# Fitting a nanobody to an anti-sigma factor antagonist

How do you grip a surface where greasy side chains lie beside charged ones? This site on an anti-sigma factor antagonist from Pseudonocardia mixes leucine, isoleucine, valine and methionine with aspartate, glutamate and arginine. A binder has to cover the hydrophobic parts without stranding polar groups away from water.

The target sequence, possibly one domain of the protein: MLRVETRESRPGVLVLSPRGEVDVSSADVLRDAARGALAASPRCLVVNLTGLTFCGSTGLVVLMDACRDAETAGVRFCTAGGQAIVRRVLEITQLGPVLRHRDSLDDALQELDGEEGPEQPPAVAQ

The starting nanobody: DVQLQESGGGLVQAGGSLRLSCAASGSISSINIAGWWRQAPGKEREFVARINKEGGTRLADSVKGRFTISIDSAENTLALQMNRLKPEDTAVYYCFAINESLYWGQGTQVTVSS

The two are predicted to dock like this:
């Protein structure tokens, strides 16, 4: 069984938080949630994997499709967190870099929240 | 359940080529995400290549330009074409596939002599 919660962590930043297992029988739940989030035209979409107990190939395909759809729409995309079994699957498939995976939701949000800050000072020699 | 079987390993001189195959059997209807890892004696396992059925690929930097990965969904087979082989490519090569579980092959030995 899979449930997906959607939360706006700050203006323009949506967090999808699936809970349970993503397999052939539940993948449409995640796919529909990702499509709904992108239809809201956010600046950023983060998929928090912390609540997943497993993610099979169907779920990985959904995440890759969501990433591609976000890129096409000009929406920044990443995944975050995950239990050991899910992170092992990302390591074995080498999909972490494709999904711009971060070790934790906090890391992902801090990176997104900090984009307007110290990365682009207009002119500084300090 | 799925079973993976590698073939095509062997001994080859440096500069030569080999083609590894990985056949999938059992209940899997098609391979969606699959790839190869390798392990040389006394070293940690190392990612080699991955492919998804949409055609997206990733190769390790050490093999880019020399190895090509492909998948035949109709025959449920995965292939790794290895060209311009070097002694450092010597390893046991393991295929993997993911559907509702992660599956590994038994491994096939590739030995590249100088």
């Amino acid at each position: 069984m899979l449930r997906v919660e959607t939360r706006e962590s700050r203006p323009g930043v949506l967090v999808l938080s699936p809970r349970g297992e993503v397999d052939v029988s539940s993948a449409d739940v995640l796919r529909d949630a990702a499509r709904g989030a992108l239809a809201a035209s956010p600046r950023c979409l983060v998929v928090n994997l912390t609540g997943l107990t497993f993610c099979g190939s169907t779920g990985l395909v959904v995440l890759m499709d969501a990433c591609r759809d976000a890129e096409t729409a000009g929406v920044r995309f990443c995944t975050a967190g995950g239990q050991a079994i899910v992170r092992r699957v990302l390591e074995i498939t080498q999909l972490g870099p494709v999904l711009r995976h971060r070790d934790s939701l906090d890391d992902a949000l801090q990176e997104l929240d900090g984009e307007e800050g110290p990365e682009q000072p207009p002119a500084v020699a300090q | 359940d799925v079973q993976l079987q590698e073939s095509g390993g062997g001994l080859v001189q440096a500069g030569g080529s080999l083609r590894l195959s990985c056949a999938a059997s059992g209940s899997i209807s098609s391979i969606n995400i699959a790839g190869w890892w390798r392990q040389a004696p006394g070293k940690e396992r190392e990612f080699v290549a991955r492919i998804n059925k949409e055609g997206g690929t990733r190769l390790a930097d050490s093999v880019k330009g020399r190895f090509t990965i492909s998948i035949d969904s109709a025959e449920n087979t995965l292939a790794l074409q290895m060209n311009r082989l070097k002694p450092e490519d010597t390893a046991v090569y393991y295929c993997f596939a993911i559907n509702e579980s992660l599956y590994w092959g038994q491994g096939t030995q590739v030995t590249v002599s100088s």

Every structure here is computed, and the effect of each change is inferred from a predicted interface rather than measured. Numbering runs sequentially along each chain, not by an antibody scheme.

At the start, the binder's Trp37, Phe96, Leu102 and Trp104 gather around target Ile92, while its Ile33 and Ile98 lie against target Ser57. Each mutant changes one binder residue in the reference, the best design so far.

## 1. Gly55Tyr

With Gly55Tyr, the binder likely ranks above the starting design. Glycine at this CDR2 position makes no steady contact. Tyrosine packs on target Met64 and hydrogen-bonds to Asp65, including its backbone, so a ring with a polar tip seems to suit this mixed patch. The mutant becomes the reference.

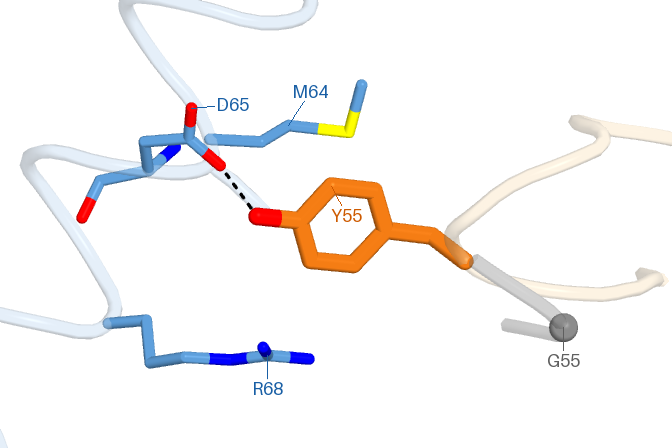
Gly55Tyr near target Met64, Asp65 and Arg68, with the old side chain gray, the new one orange and target residues blue. Dashes in these pictures mark polar contacts in a single prediction; a bond that most other predictions lack is treated as absent in the text.

## 2. Ser101Leu

The Ser101Leu complex is predicted to hold together about as tightly as the reference. Serine in CDR3 only grazes target Phe54, and leucine gets no better purchase. Serine stays.

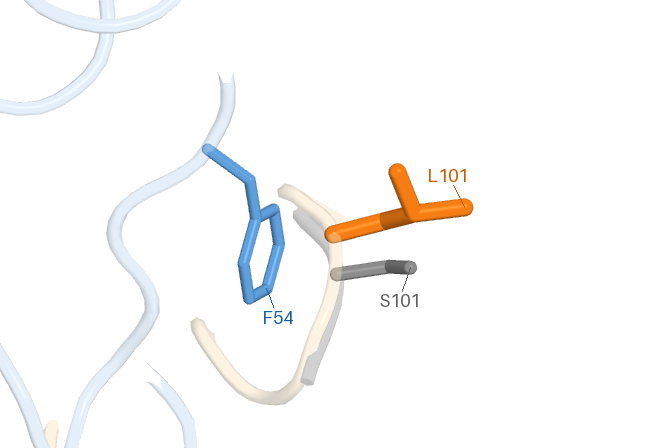
Ser101Leu beside target Phe54.

## 3. Arg58Asp

As for Arg58Asp, the binder is expected to bind about as well as before. Either side chain merely brushes target Gln94 from CDR2, which probably explains why reversing the charge matters so little. Arginine is kept.

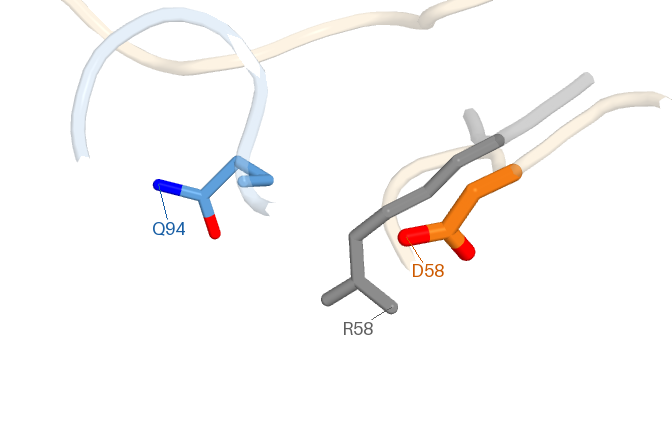
Arg58Asp beside target Gln94.

## 4. Ile98Leu

Ile98Leu is predicted to outrank the reference. In CDR3, isoleucine packs on target Gly56, Ser57, Val89 and Thr93. Leucine keeps all but Thr93, and elsewhere binder Arg45 gains a salt bridge to target Glu91. Moving the branch outward may ease the fit, though the contacts do not settle the cause. Leu98 joins Tyr55 in the reference.

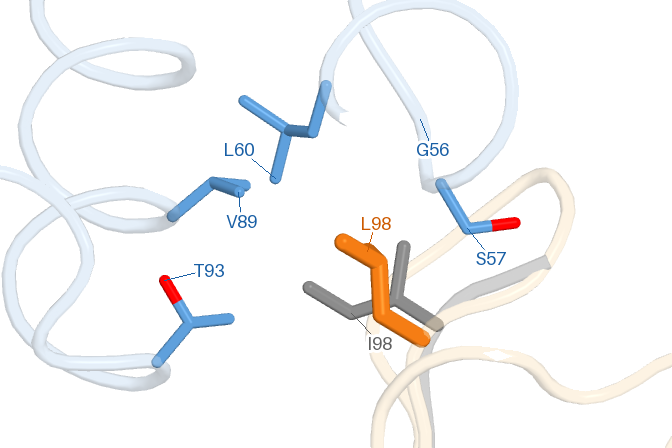
Ile98Leu with target Gly56, Ser57, Leu60, Val89 and Thr93.

## 5. Leu98Tyr

The modelled Leu98Tyr complex binds less tightly than the reference. Tyrosine keeps leucine's partners, reaches target Leu60 and Thr93, and hydrogen-bonds to the target backbone at Cys55 and Gly56. Binder Ile33, however, loses its packing on Leu60. The ring may crowd its neighbors more than the new bonds repay, and leucine stays.

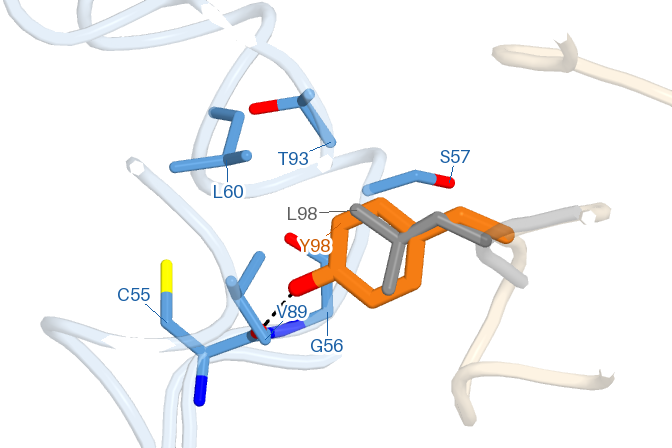
Leu98Tyr with target Cys55, Gly56, Ser57, Leu60, Val89 and Thr93.

## 6. Asn32Arg

With Asn32Arg, predicted binding ends up about where it was. Asparagine in CDR1 skims target Val61, whereas arginine packs against it. The added contact apparently counts for little, and the change is not kept.

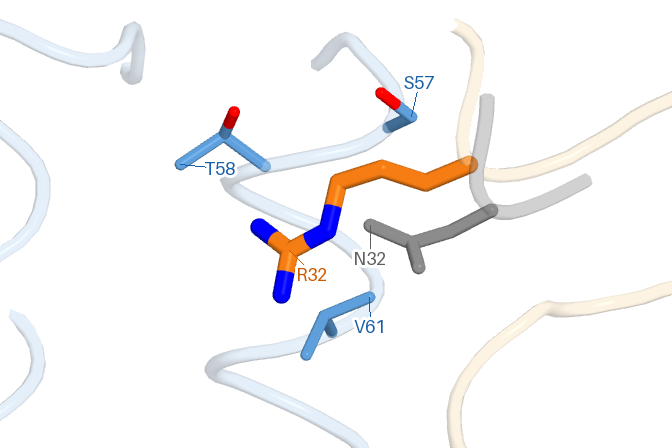
Asn32Arg near target Ser57, Thr58 and Val61.

## 7. Leu98Trp

With Leu98Trp, the binder likely ranks far below the reference. Leucine sits against target Gly56, Ser57 and Val89, but the tryptophan mutant cannot be placed reliably at all. The indole is plausibly too bulky for this space, so leucine remains.

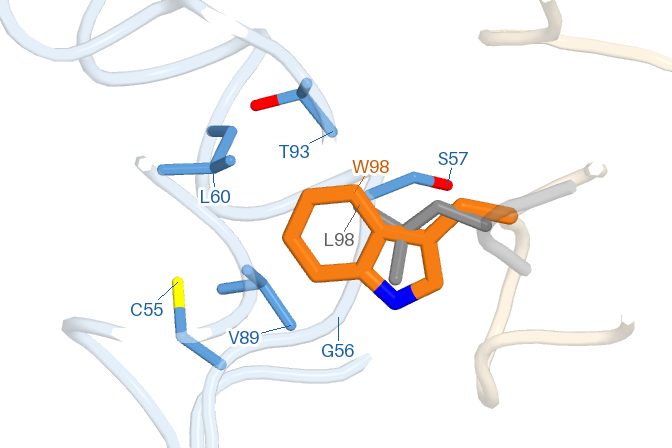
Leu98Trp with target Cys55, Gly56, Ser57, Leu60, Val89 and Thr93.

## 8. Tyr55Gly

The Tyr55Gly complex is computed to be weaker than the reference. Restoring glycine removes packing on target Met64 and hydrogen bonds to Asp65 and Arg68. Binder Arg50 also loses its bond to the backbone of target Gln94. Tyrosine evidently still helps alongside Leu98, and it stays.

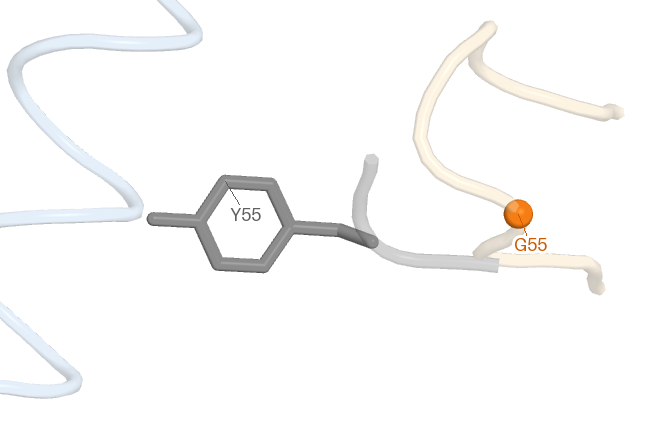
Tyr55Gly, with the old binder laid onto the new pose and no target residue near enough to draw.

## 9. Arg50Leu

As for Arg50Leu, the binder is expected to bind worse. This CDR2 arginine hydrogen-bonds to the backbone of target Thr93 and Gln94 and packs on Thr93 and Leu95. Leucine packs on Thr93 and Gln94, but its side chain cannot donate hydrogen bonds. Binder Arg58 picks up the Gln94 bond, yet Phe96 and Leu98 both lose packing. Arg50 seems to help seat the wider interface and is retained.

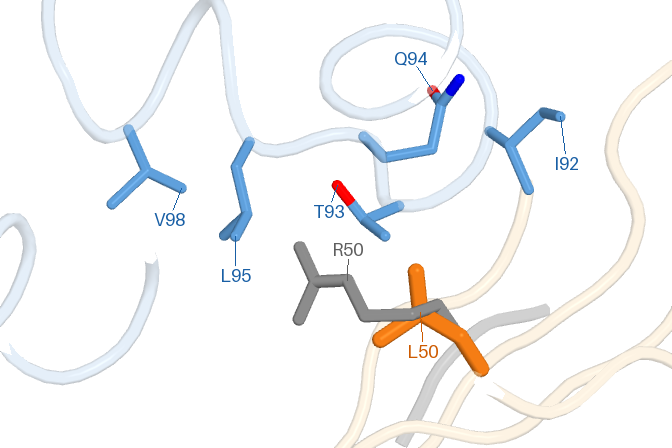
Arg50Leu with target Ile92, Thr93, Gln94, Leu95 and Val98.

## 10. Phe96Tyr

Phe96Tyr likely places the binder below the reference. Both rings pack from CDR3 on target Ile92 and Thr93. Tyrosine adds a hydrogen bond to the Ile92 backbone, while binder Arg45 loses its salt bridge to target Glu91. Burying a hydroxyl here may cost more than its bond returns. Phenylalanine stays.

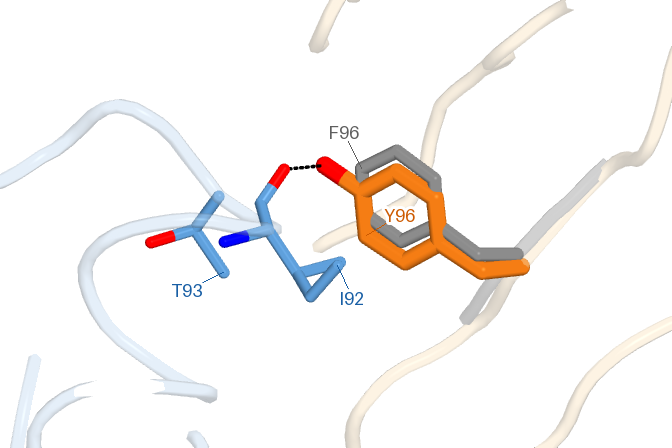
Phe96Tyr beside target Ile92 and Thr93.

## 11. Leu98Met

The Leu98Met complex is predicted to bind less tightly than the reference. Methionine keeps leucine's partners and adds target Leu60, while binder Ile33 slips off target Ser57. Taken with the aromatic mutants, this suggests a preference for a compact, branched side chain. Leucine is retained.

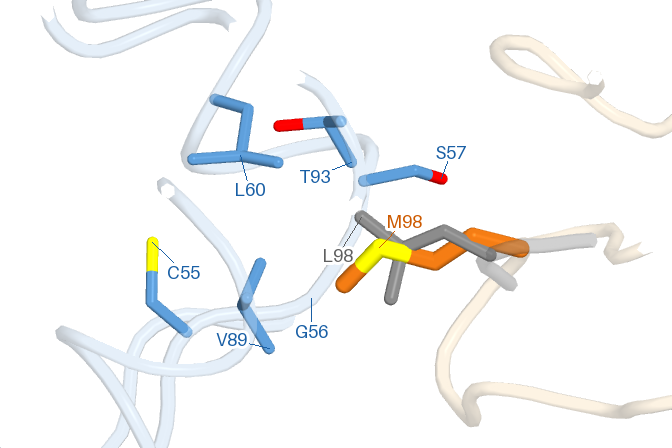
Leu98Met with target Cys55, Gly56, Ser57, Leu60, Val89 and Thr93.

## 12. Ile31Phe

With Ile31Phe, the binder ends up binding worse in the prediction. Neither residue steadily touches the target, so the effect is presumably indirect, perhaps through the shape of CDR1. Binder Arg50 loses its bond to target Gln94 and Leu98 leaves target Val89, although Asn99 and Glu100 gain contacts. Isoleucine stays.

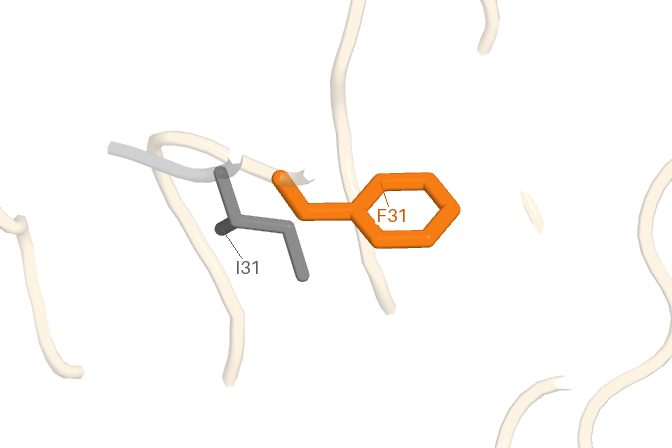
Ile31Phe, with no target residue near enough to draw.

## 13. Phe96Leu

With Phe96Leu, the binder likely falls far below the reference. Phenylalanine rests on target Ile92 and Thr93, and with leucine no trustworthy binding pose emerges. Given the tyrosine result, the position appears to need a flat ring without a polar tip. Phenylalanine remains.

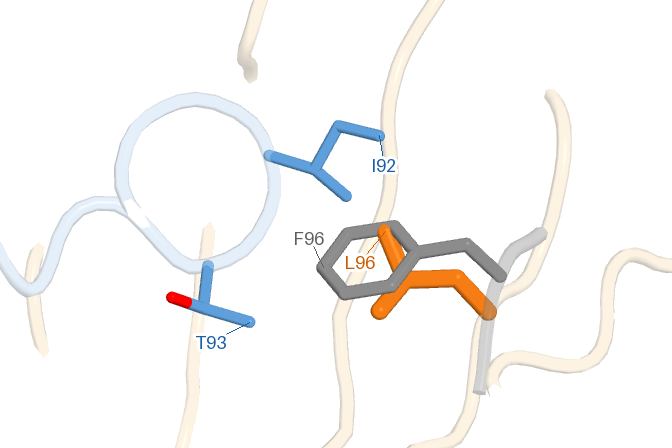
Phe96Leu beside target Ile92 and Thr93.

## 14. Asn52Gln

The modelled Asn52Gln complex binds more tightly than the reference. Asparagine in CDR2 hardly reaches target Met64, while glutamine, a methylene longer, packs on it. That reach probably explains the gain, which comes despite losing the salt bridge between binder Arg45 and target Glu91. Gln52 joins Tyr55 and Leu98 in the reference.

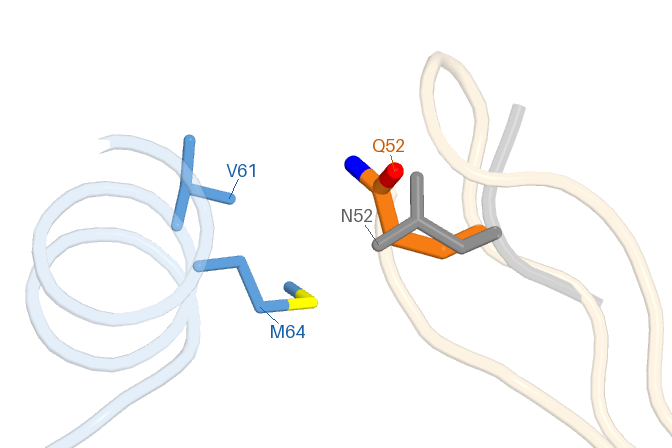
Asn52Gln near target Val61 and Met64.

## 15. Tyr55Met

As for Tyr55Met, predicted binding ends up worse. Methionine still packs on target Met64 and Arg68 but gives up tyrosine's hydrogen bonds to Asp65 and Arg68. Binder Glu54 also loses its salt bridge to target Arg68. Hydrophobic bulk alone seems insufficient, and tyrosine stays.

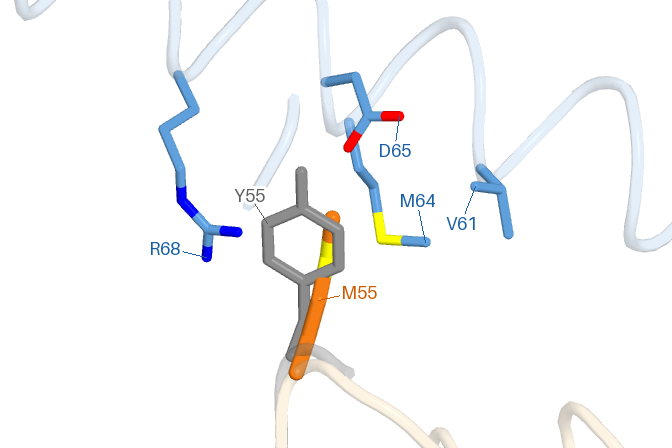
Tyr55Met with target Val61, Met64, Asp65 and Arg68.

## 16. Leu102Phe

Leu102Phe likely ranks below the reference. Leucine in CDR3 packs on target Ile92, and phenylalanine spreads onto Val89 and Thr93 as well. Binder Leu98 loses target Val89, while Glu100 trades its bond with target Thr58 for contacts with Val24 and sits near the like-charged Asp23. The ring may be displacing its own loop, so leucine is kept.

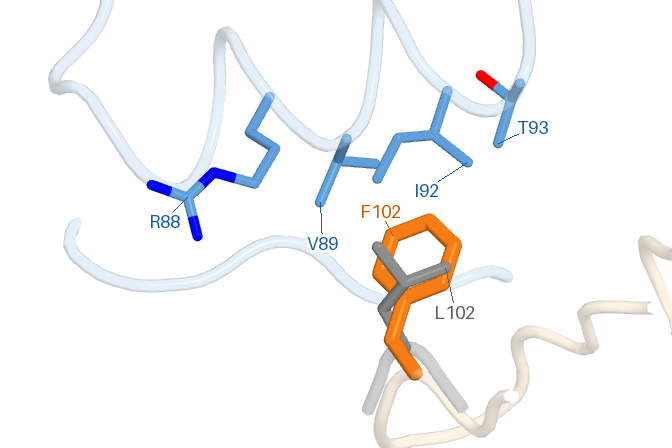
Leu102Phe with target Arg88, Val89, Ile92 and Thr93.

## 17. Asn99Ala

The Asn99Ala complex is expected to bind about as tightly as the reference. This CDR3 residue hydrogen-bonds to target Ser57 backbone to backbone, which alanine does equally well. Extra packing by binder Ile33 and Leu98 brings no clear benefit, and asparagine stays.

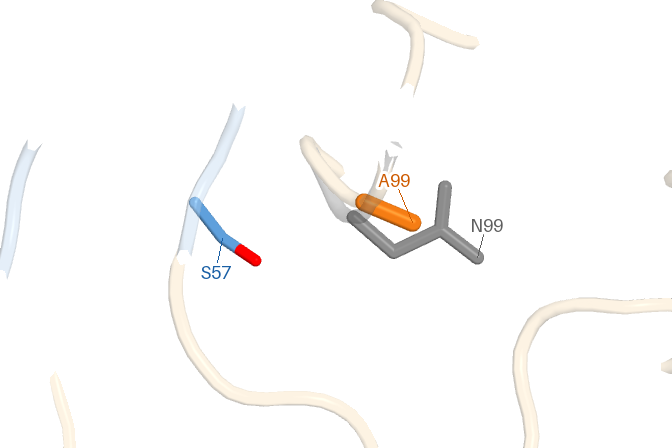
Asn99Ala beside target Ser57.

## What this target wants

The best design combines Asn52Gln/Gly55Tyr/Ile98Leu. It is predicted to bind far better than the starting nanobody, with a confidently modelled interface.

Its sequence: DVQLQESGGGLVQAGGSLRLSCAASGSISSINIAGWWRQAPGKEREFVARIQKEYGTRLADSVKGRFTISIDSAENTLALQMNRLKPEDTAVYYCFALNESLYWGQGTQVTVSS

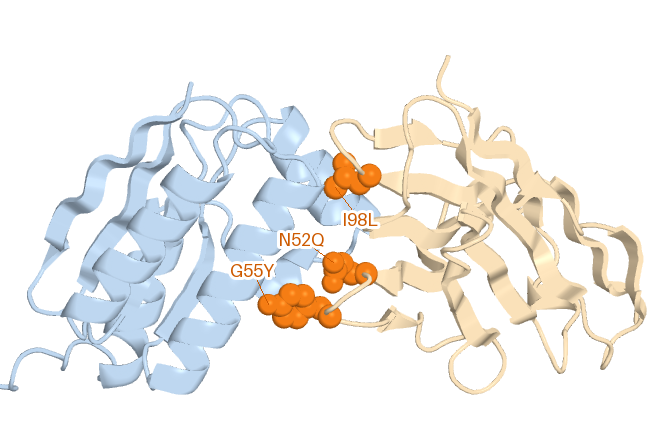
The final complex, with the target pale blue, the binder pale orange and side chains that differ from the start as orange spheres.

The predictions favor a closely fitted hydrophobic core. Around target Ile92, that means phenylalanine at binder position 96 and leucine at 102, alongside the untested framework residues Trp37 and Trp104. Against target Gly56, Ser57 and Val89, it means leucine at binder position 98, with Ile33 packing nearby.

Beyond that core, they favor binder side chains that combine reach with polarity: Arg50 for the target backbone at Thr93 and Gln94, Gln52 for Met64, and Tyr55 for Met64, Asp65 and Arg68. Binder positions 32, 58, 99 and 101 tolerate the substitutions tried.

The predictions argue against aromatics or methionine at binder position 98, phenylalanine at 31 or 102, tyrosine or leucine at 96, and removing the hydrogen-bonding groups at 50 and 55. Several of these changes add contacts and still rank lower, so judge a new side chain by what happens to its neighbors as well as by what it touches.